# Reading an antibody interface with a DUF4258 protein

Our target is a DUF4258 domain-containing protein from Bacillaceae: MFDKKQLKDFMKERFSLTVDTRMIGEETVLLYHEELDESLISKDMLQQLPNPVLFQTYIYNKQSEWIIGVALESETNNPLFLICLKDGERVYSRNLK

Our starting binder is an antibody Fv: VH: QVQLQESGPGLVKPSETLSLTCTVSGFSVSKGVWHWVRQAPGKGLEWLGVIAGFGTTHYNTPFTSRLTISVDTSKNQFSLKLSSVTAADTAVYYCARGKQQALTHWGQGTLVTVSS VL: EIVLTQSPDFQSVTPKEKVTITCRASQSVFSQLHWYQQKPDQSPKLLIKHASTLESGIPSRFSGSGSGTDFTLTINSLEAEDAATYYCQQTLSPLPTFGQGTKLEIK

Structure prediction before any mutation:
């Protein structure tokens, strides 16, 4: 499972950014494909995701606004897709299936 | 400003089809997520179903055989049809916009009475 | 099949008092829990989205808290206009459900 501790390690390893886990906000959001920005998630990836899709979202605001979204399979909580936004722009994504 | 308005007959005979339309203004119906909710007199809110703008639907379990929700992009409307109605279907029917699953905009509601 | 149970069903309250309404989900809904206010003969109005986020235009005396299965709507200093029925709603799955409602009346 992807938790705040694993997020801290990921941000350090991937982006060389040391984050304070006490400053990480968490939200879970069920989103329809029609609500997603097409420039951030490709059509091919959307077709592999359920509609609607459950996102576990992590928010970290210090020097920049970081949003890390993990798409989850709703019944198993298995991770399907990871996306990282910095200041509203996608800087990383990965299919986790 | 997004606005929703229900329209349709207020009286429907038993065994017939209840048909309602929600007119959306200030936003494209094809880009939104649209819900129907009803409330029987003196009772709580009951979610009926949803249509996402490109046609994905989900219906509440008791209604899967009787309920159809559709979108008409040329008129910027979405609609509800509930077949084989009984007195138990008498309610105020609301259309609503979902945004990140919260129902942020509601129509004024329309009472539909099922009576002979 | 997520059942939401609100408590209490009814409460008669005095203005300026703190009011607490609870909503319990039959399984975890994470933060996918919203609160609505419905005054007589009116449409529901969204108050709190995603457990704790106040909707724009809603007075700050309203607040929400909780996650998982146990959620609370709080009115910190009740006003007469707050007499209404309050509903929680879960949206974790494509089949959202509402709680049975909590009616607040002014003493």
């Amino acid at each position: 499972m992807f938790d705040k501790k694993q997020l801290k390690d990921f941000m350090k390893e991937r982006f060389s950014l040391t984050v304070d886990t006490r400053m990480i906000g968490e939200e879970t959001v069920l989103l329809y494909h029609e609500e997603l920005d097409e420039s951030l998630i490709s059509k091919d990836m959307l077709q592999q995701l359920p509609n609607p899709v459950l996102f576990q979202t992590y928010i970290y605001n210090k020097q920049s606004e970081w949003i890390i979204g993990v798409a989850l399979e709703s019944e198993t909580n298995n991770p399907l897709f990871l996306i990282c936004l910095k200041d509203g722009e996608r800087v990383y994504s990965r299919n986790l299936k | 400003q997004v606005q929703l308005q229900e329209s349709g007959p207020g009286l429907v005979k038993p065994s017939e089809t209840l048909s309602l339309t929600c007119t959306v203004s200030g936003f494209s119906v094809s880009k939104g997520v649209w819900h129907w909710v009803r409330q029987a007199p003196g009772k709580g809110l009951e979610w009926l179903g949803v249509i996402a703008g490109f046609g994905t639907t989900h219906y509440n379990t008791p209604f899967t055989s009787r309920l159809t929700i559709s979108v008409d992009t040329s008129k910027n409307q979405f609609s509800l049809k509930l077949s084989s109605v009984t007195a138990a279907d008498t309610a105020v029917y609301y259309c609503a916009r979902g945004k990140q699953q919260a129902l942020t905009h509601w129509g004024q509601g329309t009472l539909v009475t099922v009576s002979s | 099949e997520i059942v939401l149970t609100q408590s209490p069903d009814f409460q008669s309250v005095t203005p300026k008092e703190k009011v607490t309404i609870t909503c319990r989900a039959s399984q975890s809904v994470f933060s996918q829990l919203h609160w609505y206010q419905q005054k007589p003969d009116q449409s529901p109005k969204l108050l709190i989205k995603h457990a704790s986020t106040l909707e724009s235009g809603i007075p700050s005396r309203f607040s929400g808290s909780g996650s998982g299965t146990d959620f609370t709507l709080t009115i910190n200093s009740l006003e007469a206009e707050d007499a209404a029925t309050y509903y929680c709603q879960q949206t974790l799955s494509p089949l959202p459900t509402f709680g049975q409602g909590t009616k607040l009346e002014i003493k």

All the structures and binding effects we discuss are computed, and none is measured. Binder residues carry a VH or VL label and are numbered sequentially along each chain; unlabeled residues belong to the target.

The site follows a strand from E26 to L31, through loop residue Y32, to the acidic helix residues E34 and E35. N51, P52 and L54 lie nearby. VL meets the strand, while VH gathers around Y32. Each design is made from the best one so far, which we call the template.

## Along the strand and beside the helix

We begin with VL S93T, at a serine that only grazes L30. Modeled, this substitution appears to enhance binding, and it enters the template. The threonine grazes L30 too, so the contacts do not explain the gain.

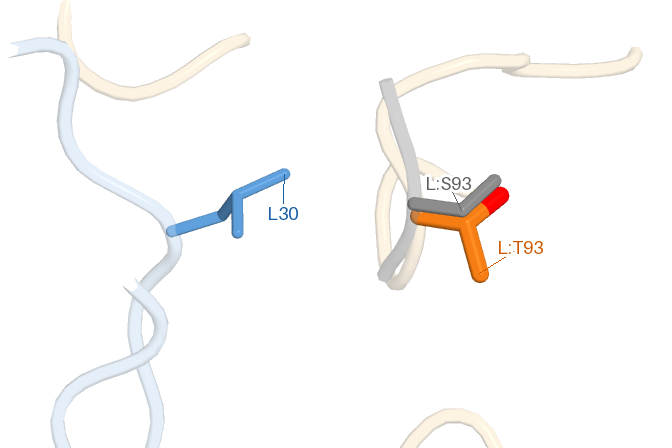
VL S93T beside L30, with the old side chain gray, the new one orange and target residues blue. Each close-up shows one of several predicted models, with close polar atoms joined by dashes; the text counts only contacts that most of the models share.

Next comes VH Q100D/VL F30W. The glutamine's backbone hydrogen-bonds to E35, and the phenylalanine rests on T28. Carrying both substitutions, the binder is predicted to bind far more weakly than the template. It has no reliable placement, and this pair alone cannot tell us which change is responsible.

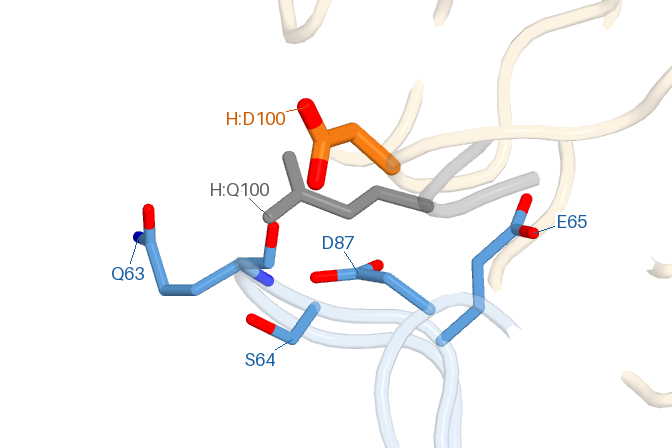
VH Q100D with Q63, S64, E65 and D87, the old binder overlaid on the new pose.

VH H58Q replaces a histidine that lies against P52 and hydrogen-bonds to the backbone of N51. Predicted binding afterward: about the same, so the template stands. The glutamine makes no lasting contact, while VL F30 picks up E27. The histidine's contacts may be dispensable, or their loss offset.

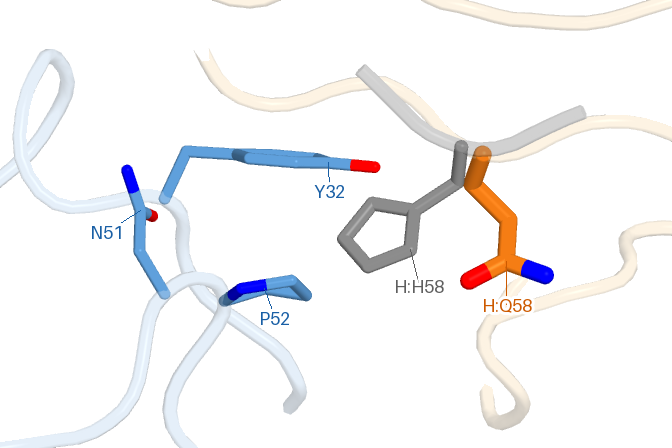
VH H58Q with Y32, N51 and P52.

Now take VH Q100D alone, at the residue whose backbone bonds to E35. In the model it appears to impair binding severely, and we keep the glutamine. No dependable pose emerges. Aspartate has the same backbone, so the likelier problem is its negative charge near E35.

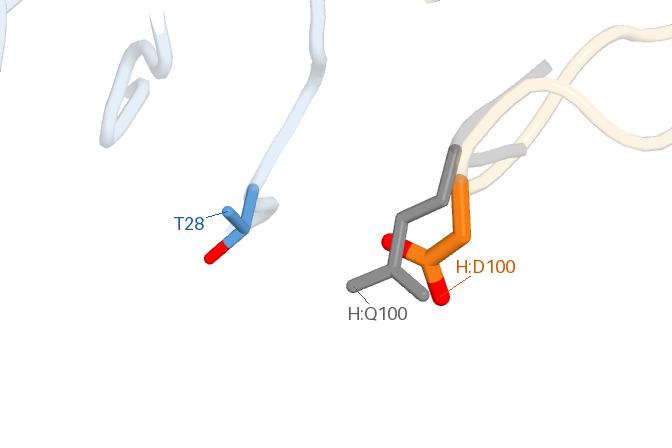
VH Q100D with T28, the old binder overlaid on the new pose.

## Around Y32, E35 and N51

VH V50Y/VH A52D changes two small residues that both sit against Y32. With this pair, the computed interaction is far weaker than the template's, and we set it aside. The binding position becomes uncertain. Tyrosine may crowd Y32, or aspartate may repel the acidic helix; we cannot separate the two.

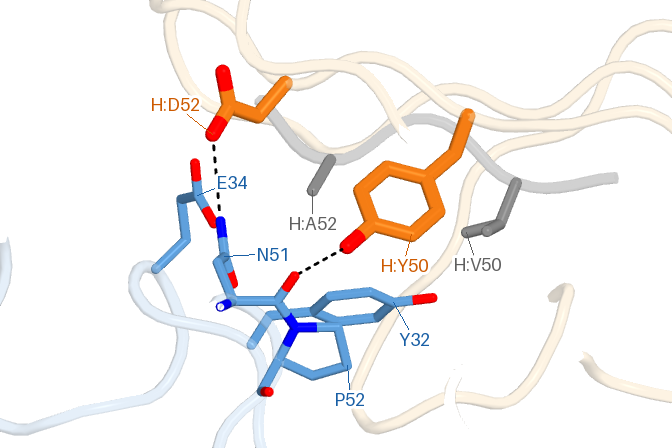
VH V50Y/VH A52D with Y32, E34, N51 and P52.

In VH T56W/VH G98H, the original threonine hydrogen-bonds to and leans on N51, while the glycine scarcely reaches E35. Expected binding: sharply reduced, so neither is kept. There is no trustworthy pose to inspect, though added bulk at either position could be responsible.

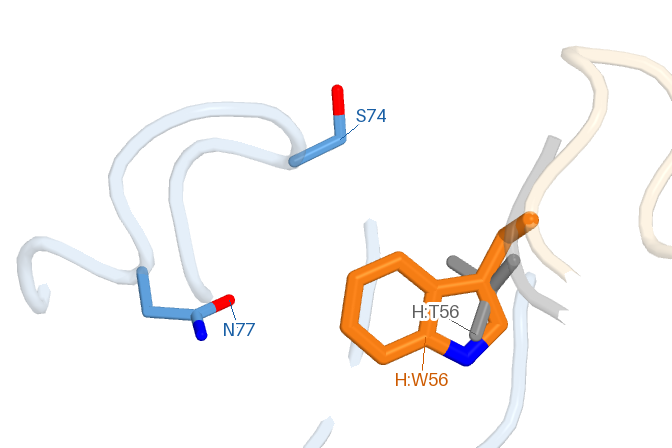
VH T56W with S74 and N77, the old binder overlaid on the new pose.

VH Q100D/VL F30Y returns us to the backbone bond with E35 and the ring on T28. This modeled pair appears to weaken binding greatly, and the template stays. The binder finds no convincing position. Since the aspartate alone suffices for such a loss, we learn little about the tyrosine.

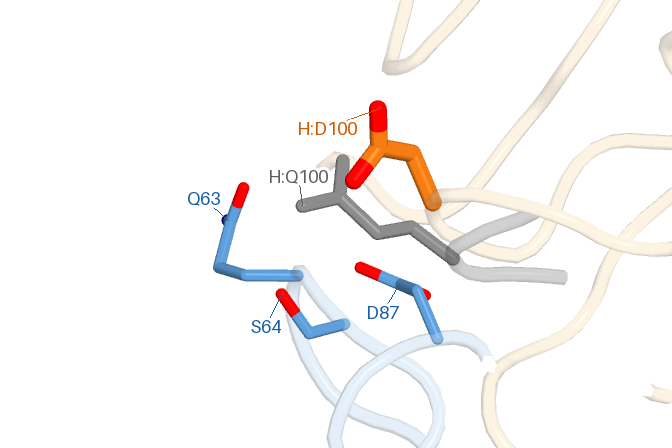
VH Q100D with Q63, S64 and D87, the old binder overlaid on the new pose.

Consider VH Q101H/VL L92V. The glutamine lies against L30 and Y32, and the leucine brushes L30 and L54. Carrying these substitutions, the binder forms a far weaker predicted interaction than the template, so both are dropped. Its pose is unresolved. A rigid ring or a shorter branched side chain might fit poorly, but neither is tested alone.

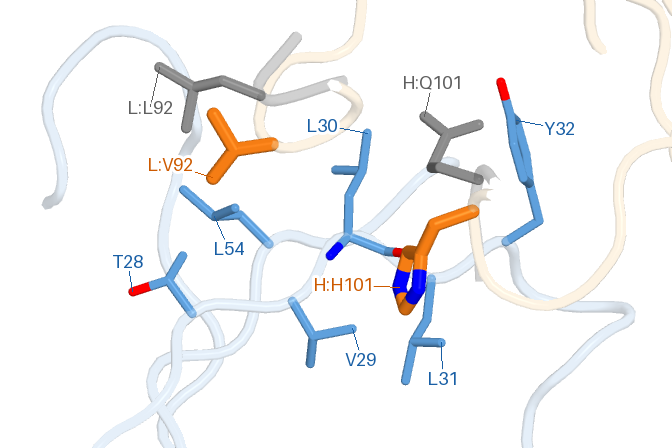
VH Q101H/VL L92V with T28 through Y32 and L54.

VH G98R puts a long, positive side chain where glycine hardly contacts E35. Modeled, it appears to enhance binding greatly, and this design becomes the template. The arginine forms a salt bridge with E35, lies against Y32 and hydrogen-bonds to the backbone of L30. Meanwhile VH Q100 loses its bond to E35, and VH Q101 trades L30 for V29. Reach and complementary charge probably outweigh those losses.

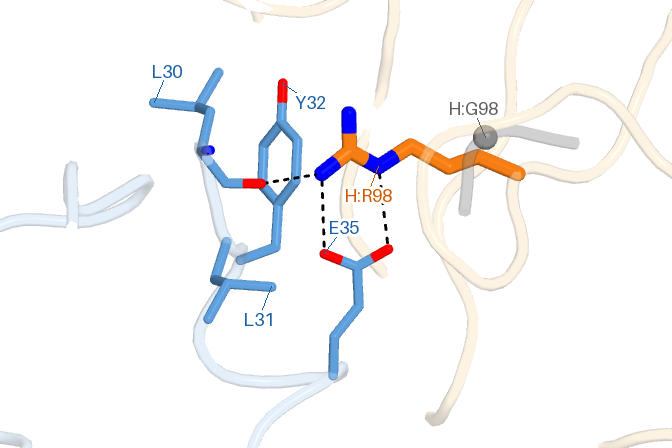
VH G98R with L30, L31, Y32 and E35.

VH V33Y enlarges a valine nestled against Y32 and E35. With tyrosine here, the computed interaction is far weaker than the template's, so valine stays. No clear pose results, plausibly because the ring has too little room.

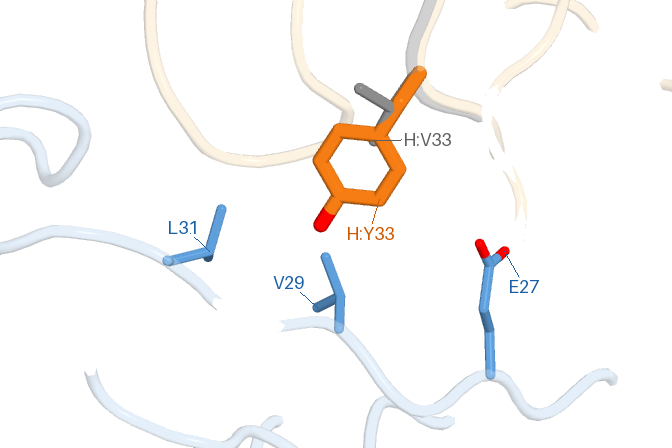
VH V33Y with E27, V29 and L31, the old binder overlaid on the new pose.

VH T56L replaces the threonine that hydrogen-bonds to N51. Predicted binding after this substitution: much reduced, and we keep the threonine. The binder cannot be placed reliably. Leucine, like the earlier tryptophan, is larger and lacks the hydroxyl, suggesting a preference for something small and polar.

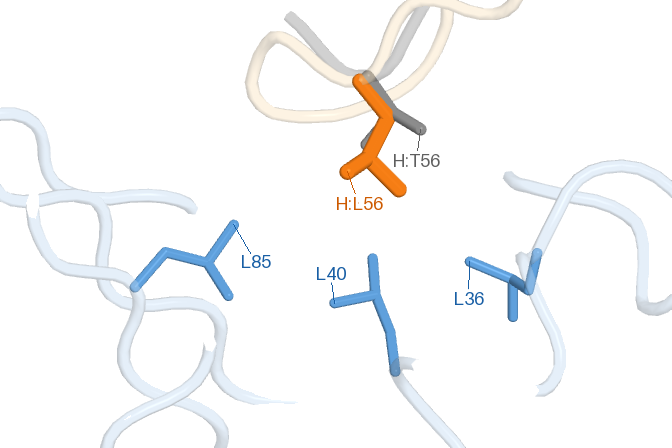
VH T56L with L36, L40 and L85, the old binder overlaid on the new pose.

## From E34 across to T28

In VH F54S/VL F30W, two phenylalanines change. The VH residue rests on E34 and bonds to it through its backbone; the VL residue covers E27 and T28. The modeled pair appears to enhance binding, and both join the template.

The serine keeps the backbone bond and adds a side-chain hydrogen bond to E34. The tryptophan spans E26 through T28 and hydrogen-bonds to T28, while VL Q32 gains a bond to that residue's backbone. Both new side chains offer donors that plausibly suit this polar surface, so neither gets sole credit.

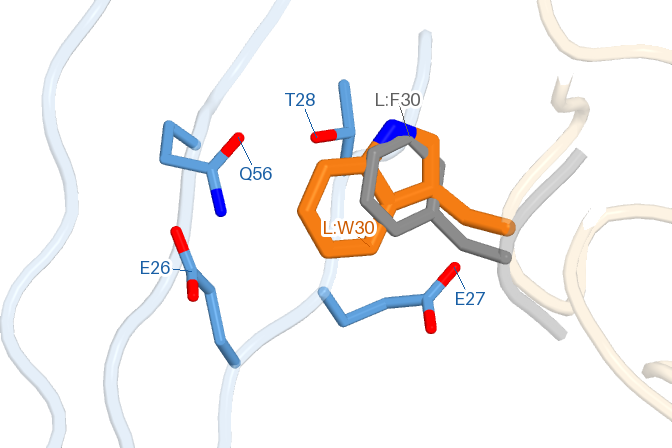
VL F30W with E26, E27, T28 and Q56.

VH R98G/VL L92V removes the arginine engaging L30, Y32 and E35, and shortens a leucine now resting on T28. Carrying both, the binder is predicted to bind far more weakly than the template, which we retain. Glycine and valine only skim the target, although VH H58, VH Q100 and VH Q101 recover hydrogen bonds. Given its earlier effect alone, losing the arginine probably explains much of the drop; valine may contribute.

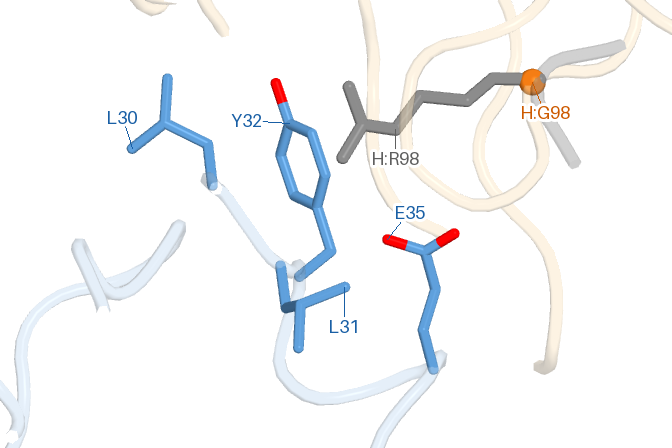
VH R98G with L30, L31, Y32 and E35.

VH S54Q lengthens the serine that bonds to E34 through backbone and side chain. Computed binding: essentially unchanged, so serine stays. Glutamine preserves the backbone bond and exchanges the side-chain bond for packing. Phenylalanine makes that backbone bond too, so it may matter more than side-chain identity.

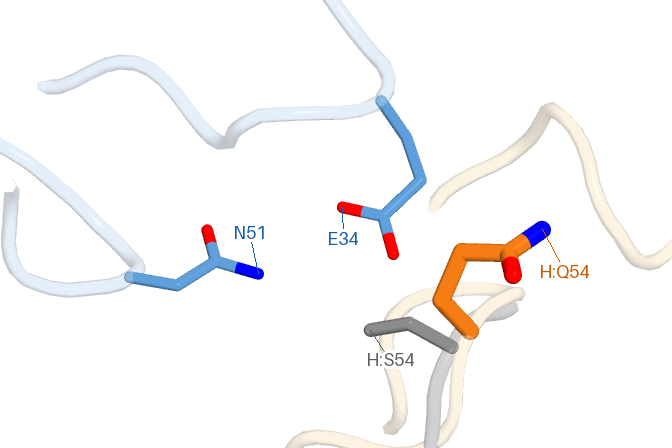
VH S54Q with E34 and N51.

VH A52S adds a hydroxyl to the alanine against Y32. In the model it appears to leave binding about the same, and we keep alanine. Serine still meets Y32 and gains a hydrogen bond to E34, which perhaps only repays the cost of taking the hydroxyl out of water.

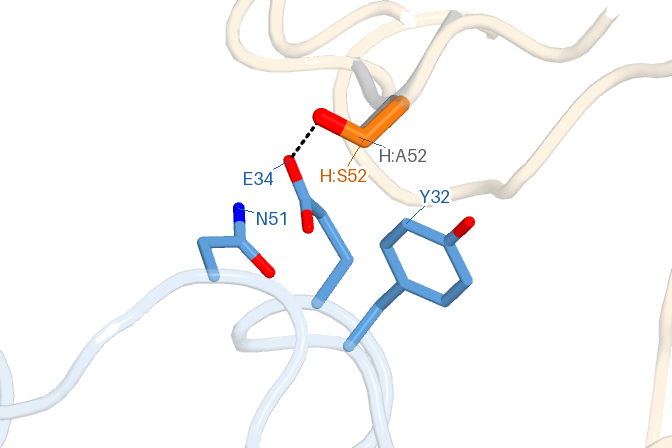
VH A52S with Y32, E34 and N51.

VL L92A trims the leucine resting on T28. With alanine, the predicted interaction is weaker than the template's, so leucine stays. Alanine merely brushes L30 and L54, and VL W30 loses its contact with E26 and its hydrogen bond to T28. Leucine's length may help seat this region, consistent with the losses in both designs carrying valine here.

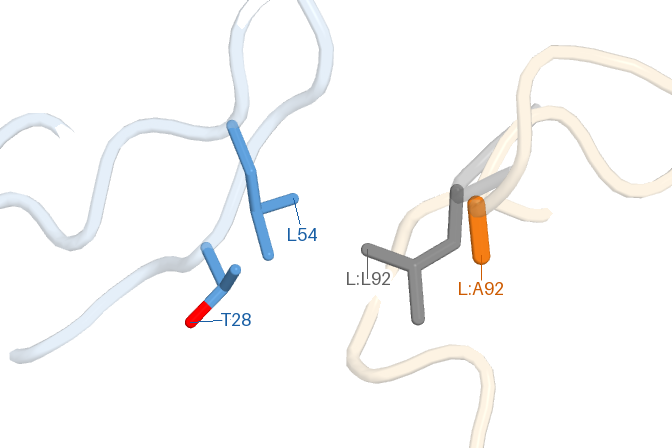
VL L92A with T28 and L54.

## The whole interface

The best design overall is VH F54S/VH G98R/VL F30W/VL S93T, predicted to bind far better than the start: VH: QVQLQESGPGLVKPSETLSLTCTVSGFSVSKGVWHWVRQAPGKGLEWLGVIAGSGTTHYNTPFTSRLTISVDTSKNQFSLKLSSVTAADTAVYYCARRKQQALTHWGQGTLVTVSS VL: EIVLTQSPDFQSVTPKEKVTITCRASQSVWSQLHWYQQKPDQSPKLLIKHASTLESGIPSRFSGSGSGTDFTLTINSLEAEDAATYYCQQTLTPLPTFGQGTKLEIK

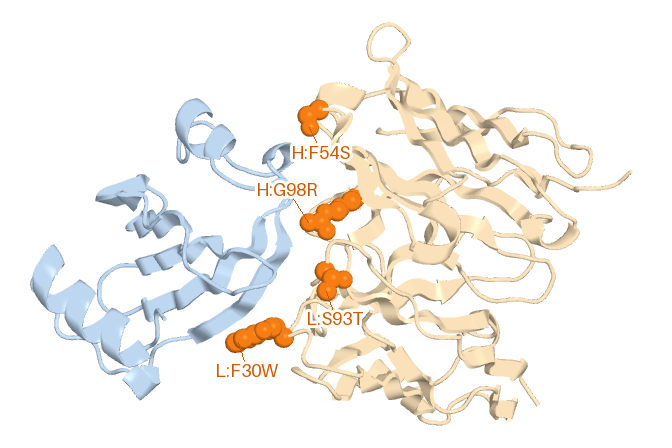
The final complex, with the target pale blue, the binder pale orange and side chains that differ from the start as orange spheres.

So what does this target want? Most clearly, the predictions favor arginine at VH 98, reaching L30, Y32 and E35. Around Y32 they favor compact side chains: valine at VH 33, alanine or serine at VH 52 and, less certainly, valine at VH 50. Beside N51 they favor a small, polar threonine at VH 56, while VH 54 can hold E34 with serine or glutamine.

Along the strand, they favor leucine at VL 92 and threonine at VL 93. Tryptophan at VL 30 and glutamine at VH 101 also belong to the favored interface, though their support comes only from paired substitutions.

The predictions argue against aspartate at VH 100, extra bulk at VH 33 or VH 56, and trimming VL 92. On this acidic surface, they favor a well-placed positive charge with snug packing around it.